Mutational analysis of a minibinder against phosphohistidine phosphatase

A leucine on an exposed strand of phosphohistidine phosphatase lay at the centre of the site examined here. Its side chain met the second helix of a 76-residue minibinder, while the residues on either side of it paired their backbones with the binder's third strand. All structures were predicted by computer, and every outcome was calculated from the modelled interface rather than measured.

Target sequence: MRHAKAEKDSESGEDFDRVLAPRGREEARSVAEALKAYGVKPDFALVSSAARTQGTFEEVKAVLGDIPALVSEDFYNAGSEALRRAVEAHENDGQCLIVVAHNPGLQYLVAEYLFEGAAGPDITDKVRSNYPTATATVFEIDAAGRPIYDGIYLAK

Starting binder sequence: SEENKRRLKKVKELVEEFLRRKGLPYKLKGVAGESPNDVYVWVKELKLEDARELIKFLMERGLAPVVDNRKPDEPP

In silico complex, binder last:
């Protein structure tokens, strides 16, 4: 899941400290409600320590309930390779992992998974061209370890 | 509020015990939370492998821990 819409600036002036905009809280909640309605039940989370990713995760928990999490600066603006390593290190820590992070690293990882799962060019090209704030993409890992595309949820 | 303070003190004691067993000079910077099982735990510069183990340790005790390994001395 990409973090939701954030304020343009922060009180500190640091990008790390930019909080969610009021619209961003609505975005995160709408996507979390769609995930709940579809029956997605995260039981572990990897979350960037940035204010906007933690704020997004708080809205997710408000809808989906308590979720054990690792919050780390190692995920702040992390590339797809670093995010993939973190996902793989925790693949046995639950039944459903949610990752709350940043573009372009998250966008690239989603596109890589879509390709590996043979989701087809339509969804893969869509994700490569644009991956908006609060967007969540769901994969089911098959018996061969392939990430099979199982839906994309955009904020309203 | 007194019940929540007691709960957080117990969580702090569990985390301190875990860190002591590791034998590494990790520093517990804070424990917070408003819900019965959702607790925020900040251990400065905790290695990811140790953070994963701490999460499992607390989950085995019925908690839903949020473990943060931030390097700055200020909370997020």
């Amino acid at each position: 899941m990409r973090h939701a819409k954030a304020e343009k600036d922060s009180e500190s002036g640091e990008d790390f400290d930019r909080v969610l905009a009021p619209r961003g809280r609505e975005e995160a909640r709408s996507v979390a409600e769609a995930l709940k309605a579809y029956g997605v039940k995260p039981d572990f989370a990897l979350v960037s320590s940035a204010a906007r990713t933690q704020g997004t995760f708080e809205e997710v928990k408000a809808v989906l309930g308590d979720i054990p999490a690792l919050v780390s600066e190692d995920f702040y603006n992390a590339g797809s390779e670093a995010l993939r390593r973190a996902v793989e290190a925790h693949e046995n820590d639950g039944q459903c992992l949610i990752v709350v992070a940043h573009n372009p690293g998250l966008q690239y990882l989603v596109a890589e998974y879509l390709f590996e799962g043979a989701a087809g060019p339509d969804i893969t090209d869509k994700v490569r061209s644009n991956y908006p704030t609060a967007t969540a993409t769901v994969f089911e890992i098959d018996a061969a370890g392939r990430p099979i595309y199982d839906g994309i949820y955009l904020a309203k | 509020s007194e019940e929540n303070k007691r709960r957080l003190k117990k969580v702090k004691e569990l985390v301190e015990e875990f860190l002591r067993r590791k034998g590494l000079p990790y520093k517990l910077k804070g424990v917070a939370g408003e819900s019965p099982n959702d607790v925020y735990v900040w251990v400065k510069e905790l290695k990811l492998e140790d953070a994963r183990e701490l999460i499992k340790f607390l989950m085995e005790r019925g908690l839903a821990p949020v473990v943060d390994n931030r390097k700055p001395d200020e909370p997020p």

That leucine, target Leu70, formed a nonpolar patch with Phe44 and Pro68, bordered by charged residues including Lys61, Asp66, Asp74 and Asp93. All mutations were made in the binder. Each variant was built on and compared with the baseline, the best design up to that point, which was initially the starting sequence.

D38S+R52H was disfavored by the calculation. On the binder's second strand, Asp38 had formed a salt bridge with target Lys61 while lying against the like-charged Asp66; serine lost the bridge and only grazed Asp66. On the second helix, His52 still touched target His90 and Asp93, but offered Asp93 a hydrogen bond in place of arginine's salt bridge. Either lost charge pair could have been responsible.

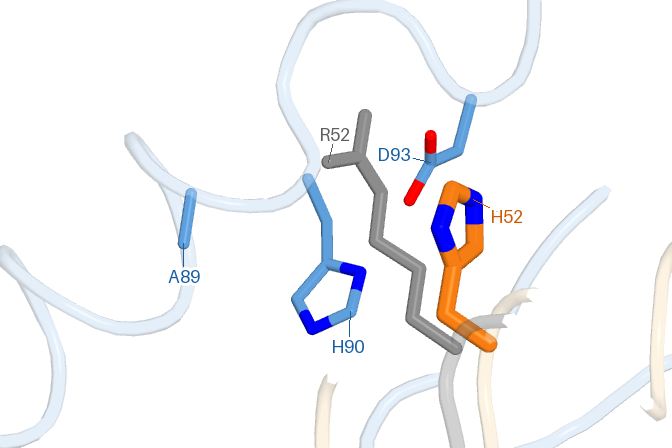
R52H beside target Ala89, His90 and Asp93, with the old side chain in gray, the new one in orange and target residues in blue. These views use one predicted model apiece and draw its polar contacts as dashes; a bond that most other predictions lack is treated as absent in the text.

L48N made no appreciable difference to the calculation and was not adopted. Leu48, on the binder's second helix, had rested against target Leu70 and Asp74. Asparagine kept the Leu70 contact and hydrogen-bonded to target Ser72 and Asp74, so the polar gains may have roughly offset the loss of nonpolar surface.

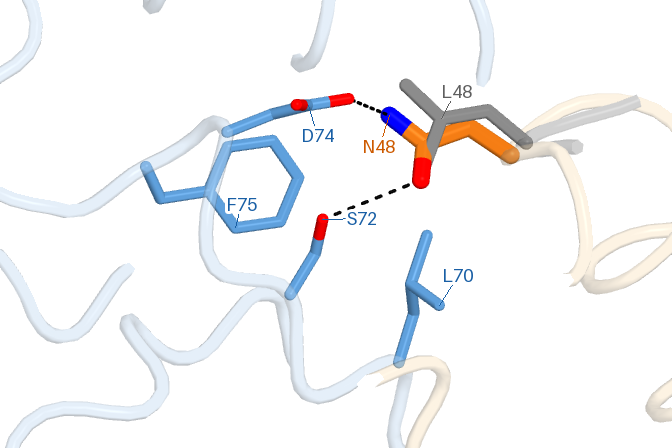
L48N with target Leu70, Ser72, Asp74 and Phe75.

With M59V+D68W, the calculation favored the baseline. Valine in the binder's helix still met target Pro68, as methionine had. Tryptophan on the third strand retained aspartate's contact with target Val71 and reached Ser49, while binder Arg70 gained a salt bridge to target Glu73. These added contacts did not explain the decline.

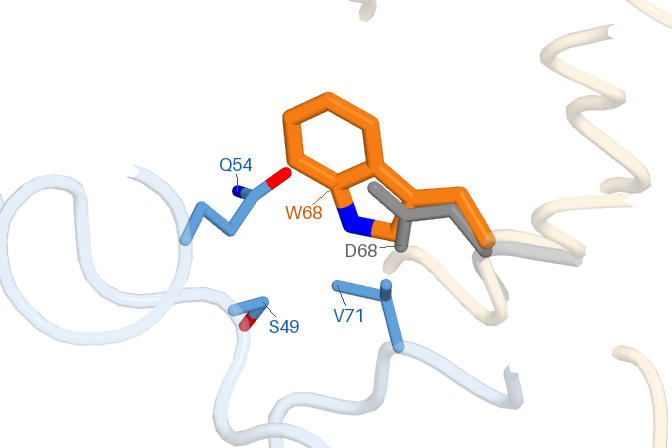
D68W with target Ser49, Gln54 and Val71.

D38N+P65Q was strongly disfavored. The variant could not be placed reliably on the target, so its contacts were unknown. In the baseline, binder Pro65 lay against target Pro68 and shared a backbone hydrogen bond with Ala69. Glutamine may have loosened a strand that proline's ring had constrained, while asparagine at position 38 removed the charge that had paired with target Lys61.

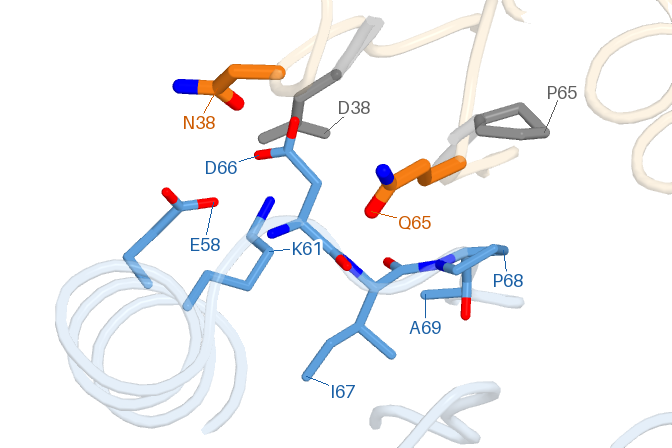
D38N+P65Q laid onto the baseline pose, near target Lys61, Asp66, Pro68 and Ala69.

N37Y+V67L was also disfavored by a wide margin, and its position on the target was uncertain. Binder Asn37, in a loop, had only brushed target Asp66, whereas Val67 had paired its backbone with target Ala69 and Val71. Leucine has a weaker preference for strands than valine and might have unsettled that pairing, although the bulky tyrosine could also have contributed.

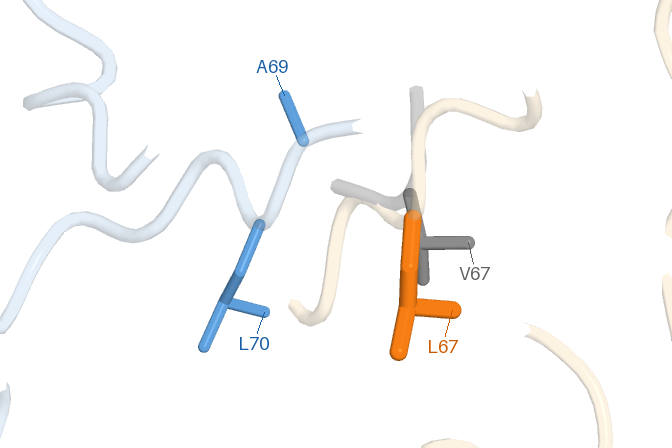
V67L with target Ala69 and Leu70.

D68I was neither favored nor disfavored, and the baseline stood. Isoleucine leaned on target Val71, as aspartate had. Elsewhere, binder Tyr40 gained hydrogen bonds to target Glu58 and Lys61, while binder Asn69 lost its hold on target Ser72. The gains and losses plausibly cancelled.

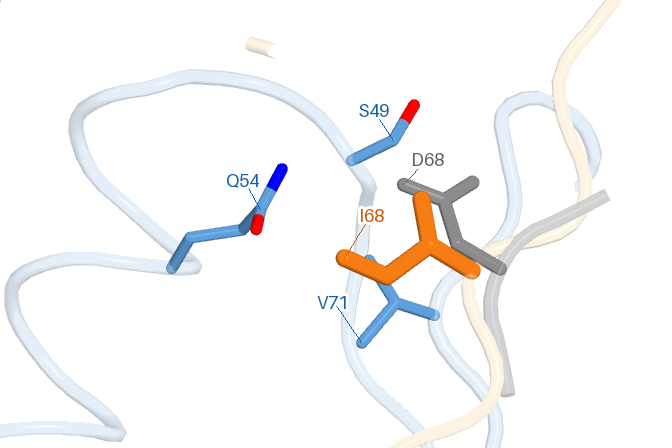
D68I with target Ser49, Gln54 and Val71.

R52K was disfavored by the calculation, and no dependable bound arrangement emerged. Binder Arg52 had lain against target His90 and formed a salt bridge with Asp93. Because lysine is also positive, charge alone appeared insufficient here. Arginine's longer reach and flat guanidinium group probably suited this pair of neighbours better.

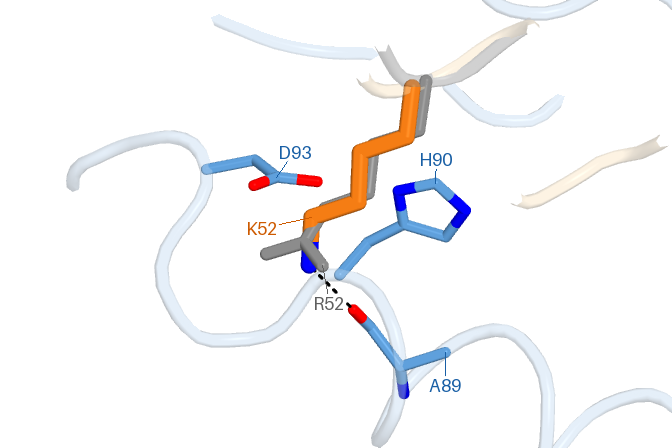
R52K with target Ala89, His90 and Asp93.

D38T+K56N was heavily disfavored, leaving no trustworthy model of the complex. Both mutations removed a charge used in the baseline, where binder Asp38 paired with target Lys61 and binder Lys56 with target Asp93. Losing salt bridges on both flanks of the site was a plausible cause, but their separate costs could not be assigned.

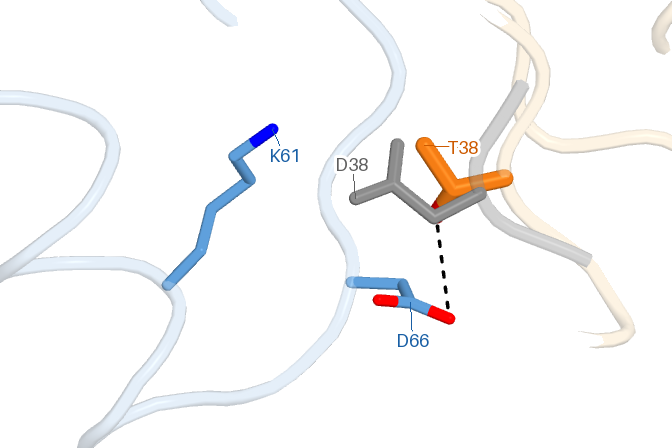
D38T with target Lys61 and Asp66.

M59I left the calculated outcome essentially unchanged and was not kept. Like methionine, isoleucine at this helical position sat against target Pro68, suggesting that the proline ring could be covered by more than one sizeable nonpolar side chain.

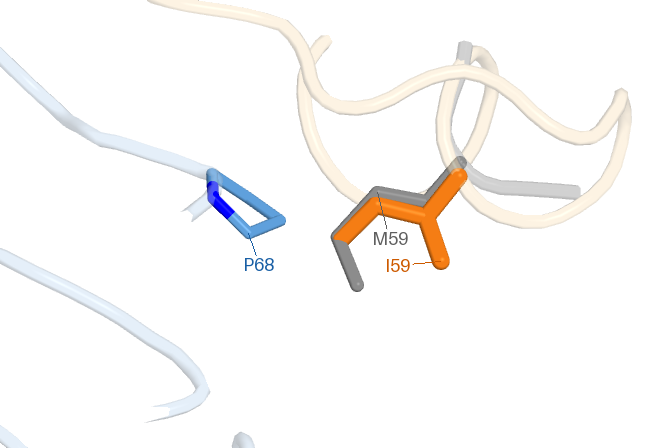
M59I with target Pro68.

R52Q proved less favored than the baseline, and its docking was unresolved. Glutamine can donate hydrogen bonds, but it is neutral and shorter than arginine, and could not reproduce the salt bridge to target Asp93. Together with the lysine and histidine variants, this pointed to a preference for both the charge and the shape of arginine.

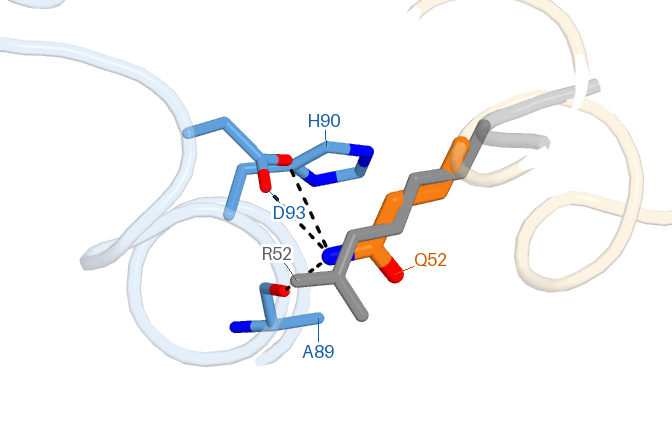
R52Q with target Ala89, His90 and Asp93.

N37H+A51I was sharply disfavored and could not be positioned with confidence. Binder Asn37 and Ala51 had made only glancing contacts, with target Asp66 and Leu70 respectively. A branched isoleucine may have crowded the space between the binder's helix and Leu70. However, both variants that altered Asn37 had fared poorly, so the loop mutation remained an equally possible cause.

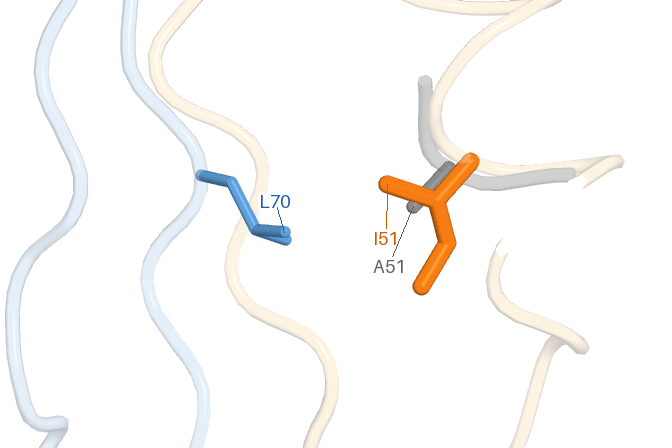
A51I with target Leu70.

L48N+A64S was favored by the calculation and became the baseline. Binder Asn48 again kept leucine's contact with target Leu70 and added hydrogen bonds to Ser72 and Asp74. On the third strand, Ala64 had pressed against target Asp66 and Pro68, whereas serine only skimmed them and Ile67. Since L48N alone had been neutral, the gain seemed to depend on Ser64, by itself or with Asn48, though its lighter contacts did not show why.

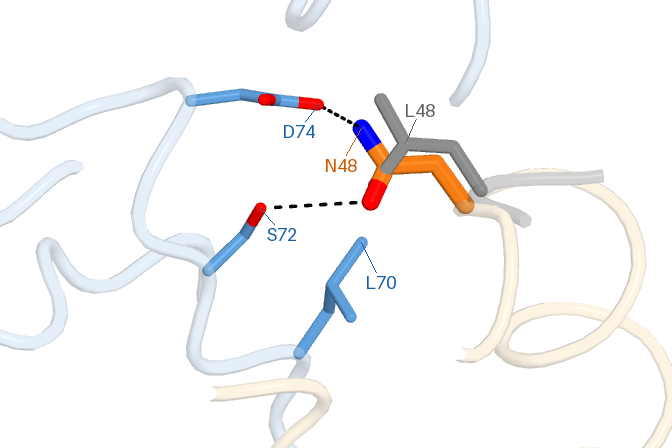
L48N with target Leu70, Ser72 and Asp74.

P65W+V67W was strongly disfavored relative to this new baseline, and the prediction did not settle on a binding mode. Binder Pro65 and Val67 had together supplied backbone hydrogen bonds to target Ala69 and Val71. Such pairing requires the strands to approach closely, which the large indole rings may have prevented.

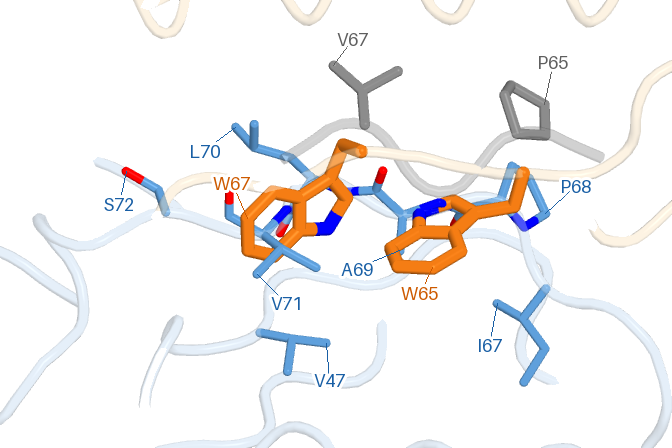
P65W+V67W laid onto the baseline pose, near target Pro68, Ala69, Leu70 and Val71.

N69I+K71R was disfavored. In the loop after the binder's third strand, Ile69 preserved the backbone bond to target Val71 and touched Leu70 and Ser72, but lacked asparagine's hydrogen bond to Ser72. Arg71 kept lysine's backbone bond to target Glu73 and added salt bridges to Glu73 and Asp74. Binder Asn48 meanwhile lost contact with target Leu70, a disturbance that may have helped outweigh the new charge pairs.

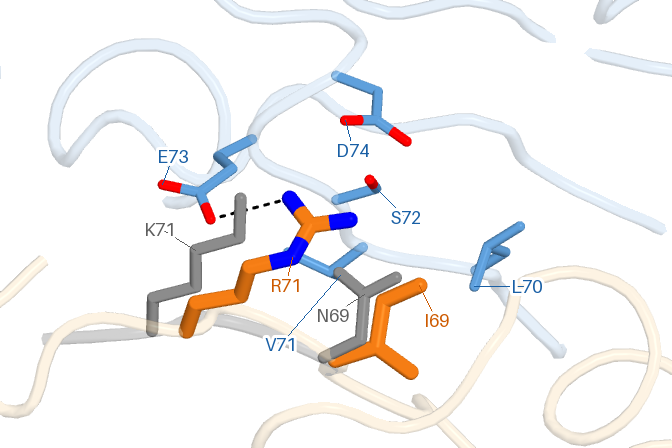
N69I+K71R with target Leu70, Val71, Ser72, Glu73 and Asp74.

For N69K, the calculation again favored the baseline. Lysine maintained the bonds to target Val71 and Ser72, reached Leu70 and added a salt bridge to Asp74. As in the isoleucine variant, however, binder Asn48 parted from target Leu70. The shared loss suggested that asparagine at position 69 fitted beside Asn48 better than either replacement.

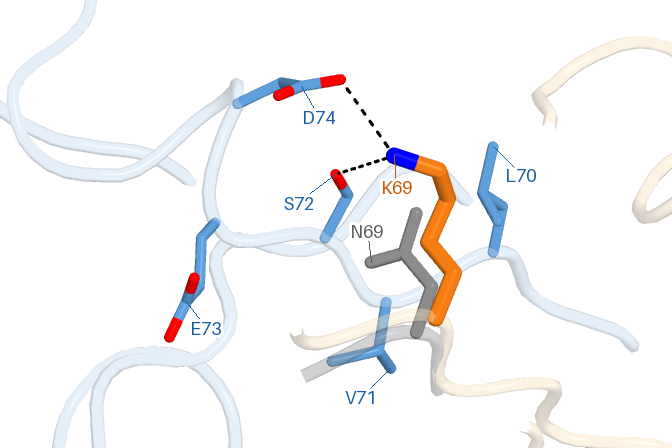
N69K with target Leu70, Val71, Ser72, Glu73 and Asp74.

D68L+R70L was disfavored by the calculation. Binder Leu68 still met target Val71, but leucine at position 70 gave up arginine's contact with target Glu73, and binder Glu74 came close to that like charge. As with D68I, binder Tyr40 gained hydrogen bonds while Asn69 let go of target Ser72. That exchange had earlier been neutral, so the loss of arginine was a reasonable, though unisolated, explanation.

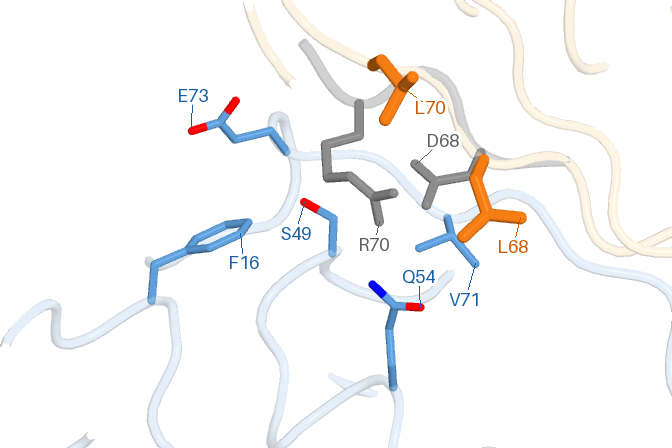
D68L+R70L with target Ser49, Gln54, Val71 and Glu73.

L46A was favored and was carried forward. Neither leucine nor alanine at this binder loop position made a persistent contact with the target, so the interface offered no explanation. An indirect effect on how the adjoining helix sat was possible.

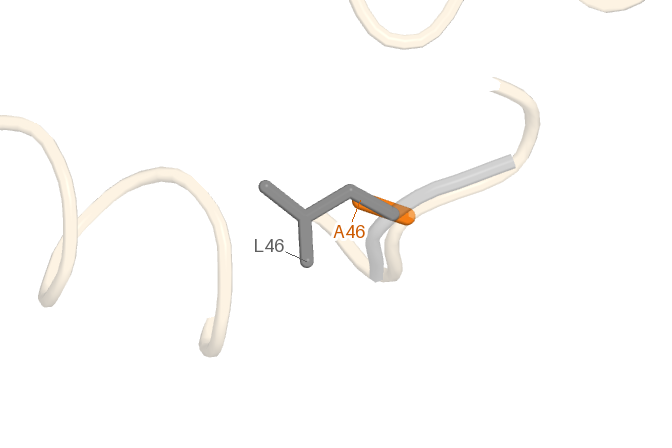
L46A, with no target residue near enough to be drawn.

P72S+P76L was favored by the calculation, and both mutations joined the baseline. In the binder's tail, Ser72 grazed target Glu73 as proline had, while Leu76 kept a faint contact with target Gln54 and lost that with Ala51. Binder Asp68 gained a hydrogen bond to target Ser49. Removing the prolines may have let the tail relax, but neither mutation could be credited alone.

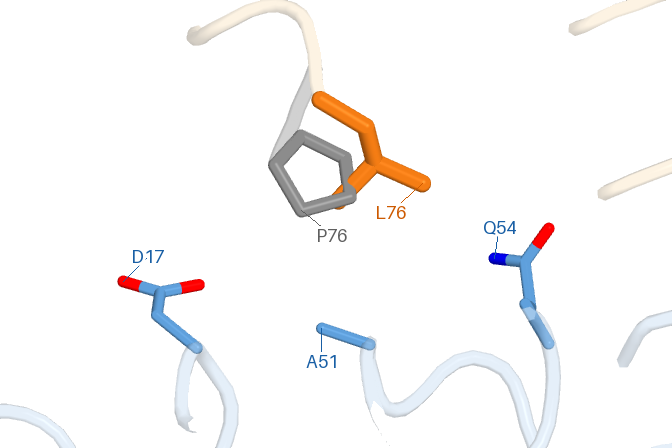
P76L with target Asp17, Ala51 and Gln54.

P65I was disfavored by a large margin and gave no reliable placement. Binder Pro65 had shared a backbone hydrogen bond with target Ala69, which isoleucine could in principle also form. This single mutation, in agreement with the glutamine and tryptophan variants, suggested that proline's compact ring or constrained backbone helped to set up the strand pairing.

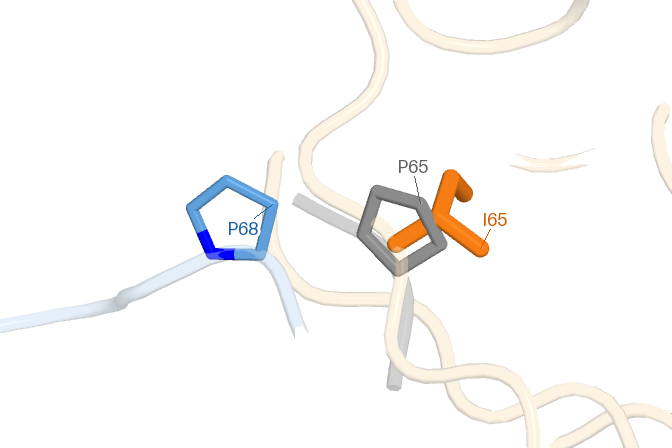
P65I with target Pro68.

The best design overall carried L46A+L48N+A64S+P72S+P76L. The calculation strongly favored it over the starting design, and its interface was predicted with confidence.

Final binder sequence: SEENKRRLKKVKELVEEFLRRKGLPYKLKGVAGESPNDVYVWVKEAKNEDARELIKFLMERGLSPVVDNRKSDEPL

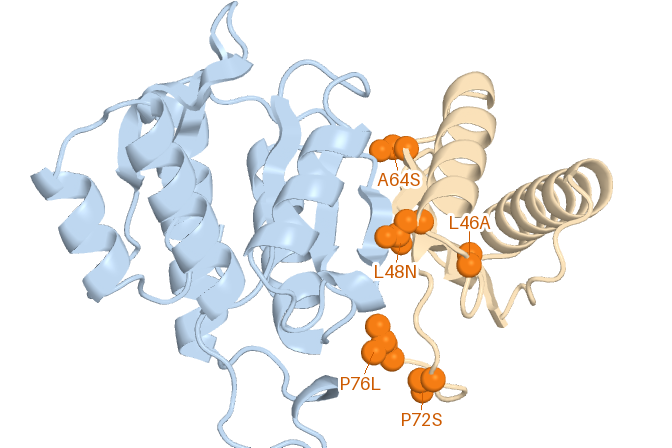
The final complex, with the target in pale blue, the binder in pale orange and side chains that differ from the start as orange spheres.

Taken together, the predictions favored a binder that paired its backbone with target Ala69 and Val71 through Pro65, Val67 and Asn69. Single mutations supported proline at position 65 and asparagine at 69, whereas the case for valine at 67 rested on paired mutations. Beside this strand, the favored helix covered target Phe44, Leu70 and Pro68 with nonpolar side chains, namely Ile55 and either methionine or isoleucine at 59, and presented arginine at 52 to target His90 and Asp93.

At the margins, the predictions favored designs that kept binder Asp38 opposite target Lys61 and binder Arg70 beside target Glu73, although neither was varied alone. They also favored the small polar combination of Asn48, bonding to target Ser72 and Asp74, and Ser64, along with alanine at binder position 46 and serine and leucine at 72 and 76. The changes to avoid were replacement of binder Arg52, Pro65 or Asn69 and, less certainly, large aromatic residues on the pairing strand or added bulk at positions 37 and 51. Extra salt bridges did not ensure better predicted binding; every favored variant left the central strand pairing intact.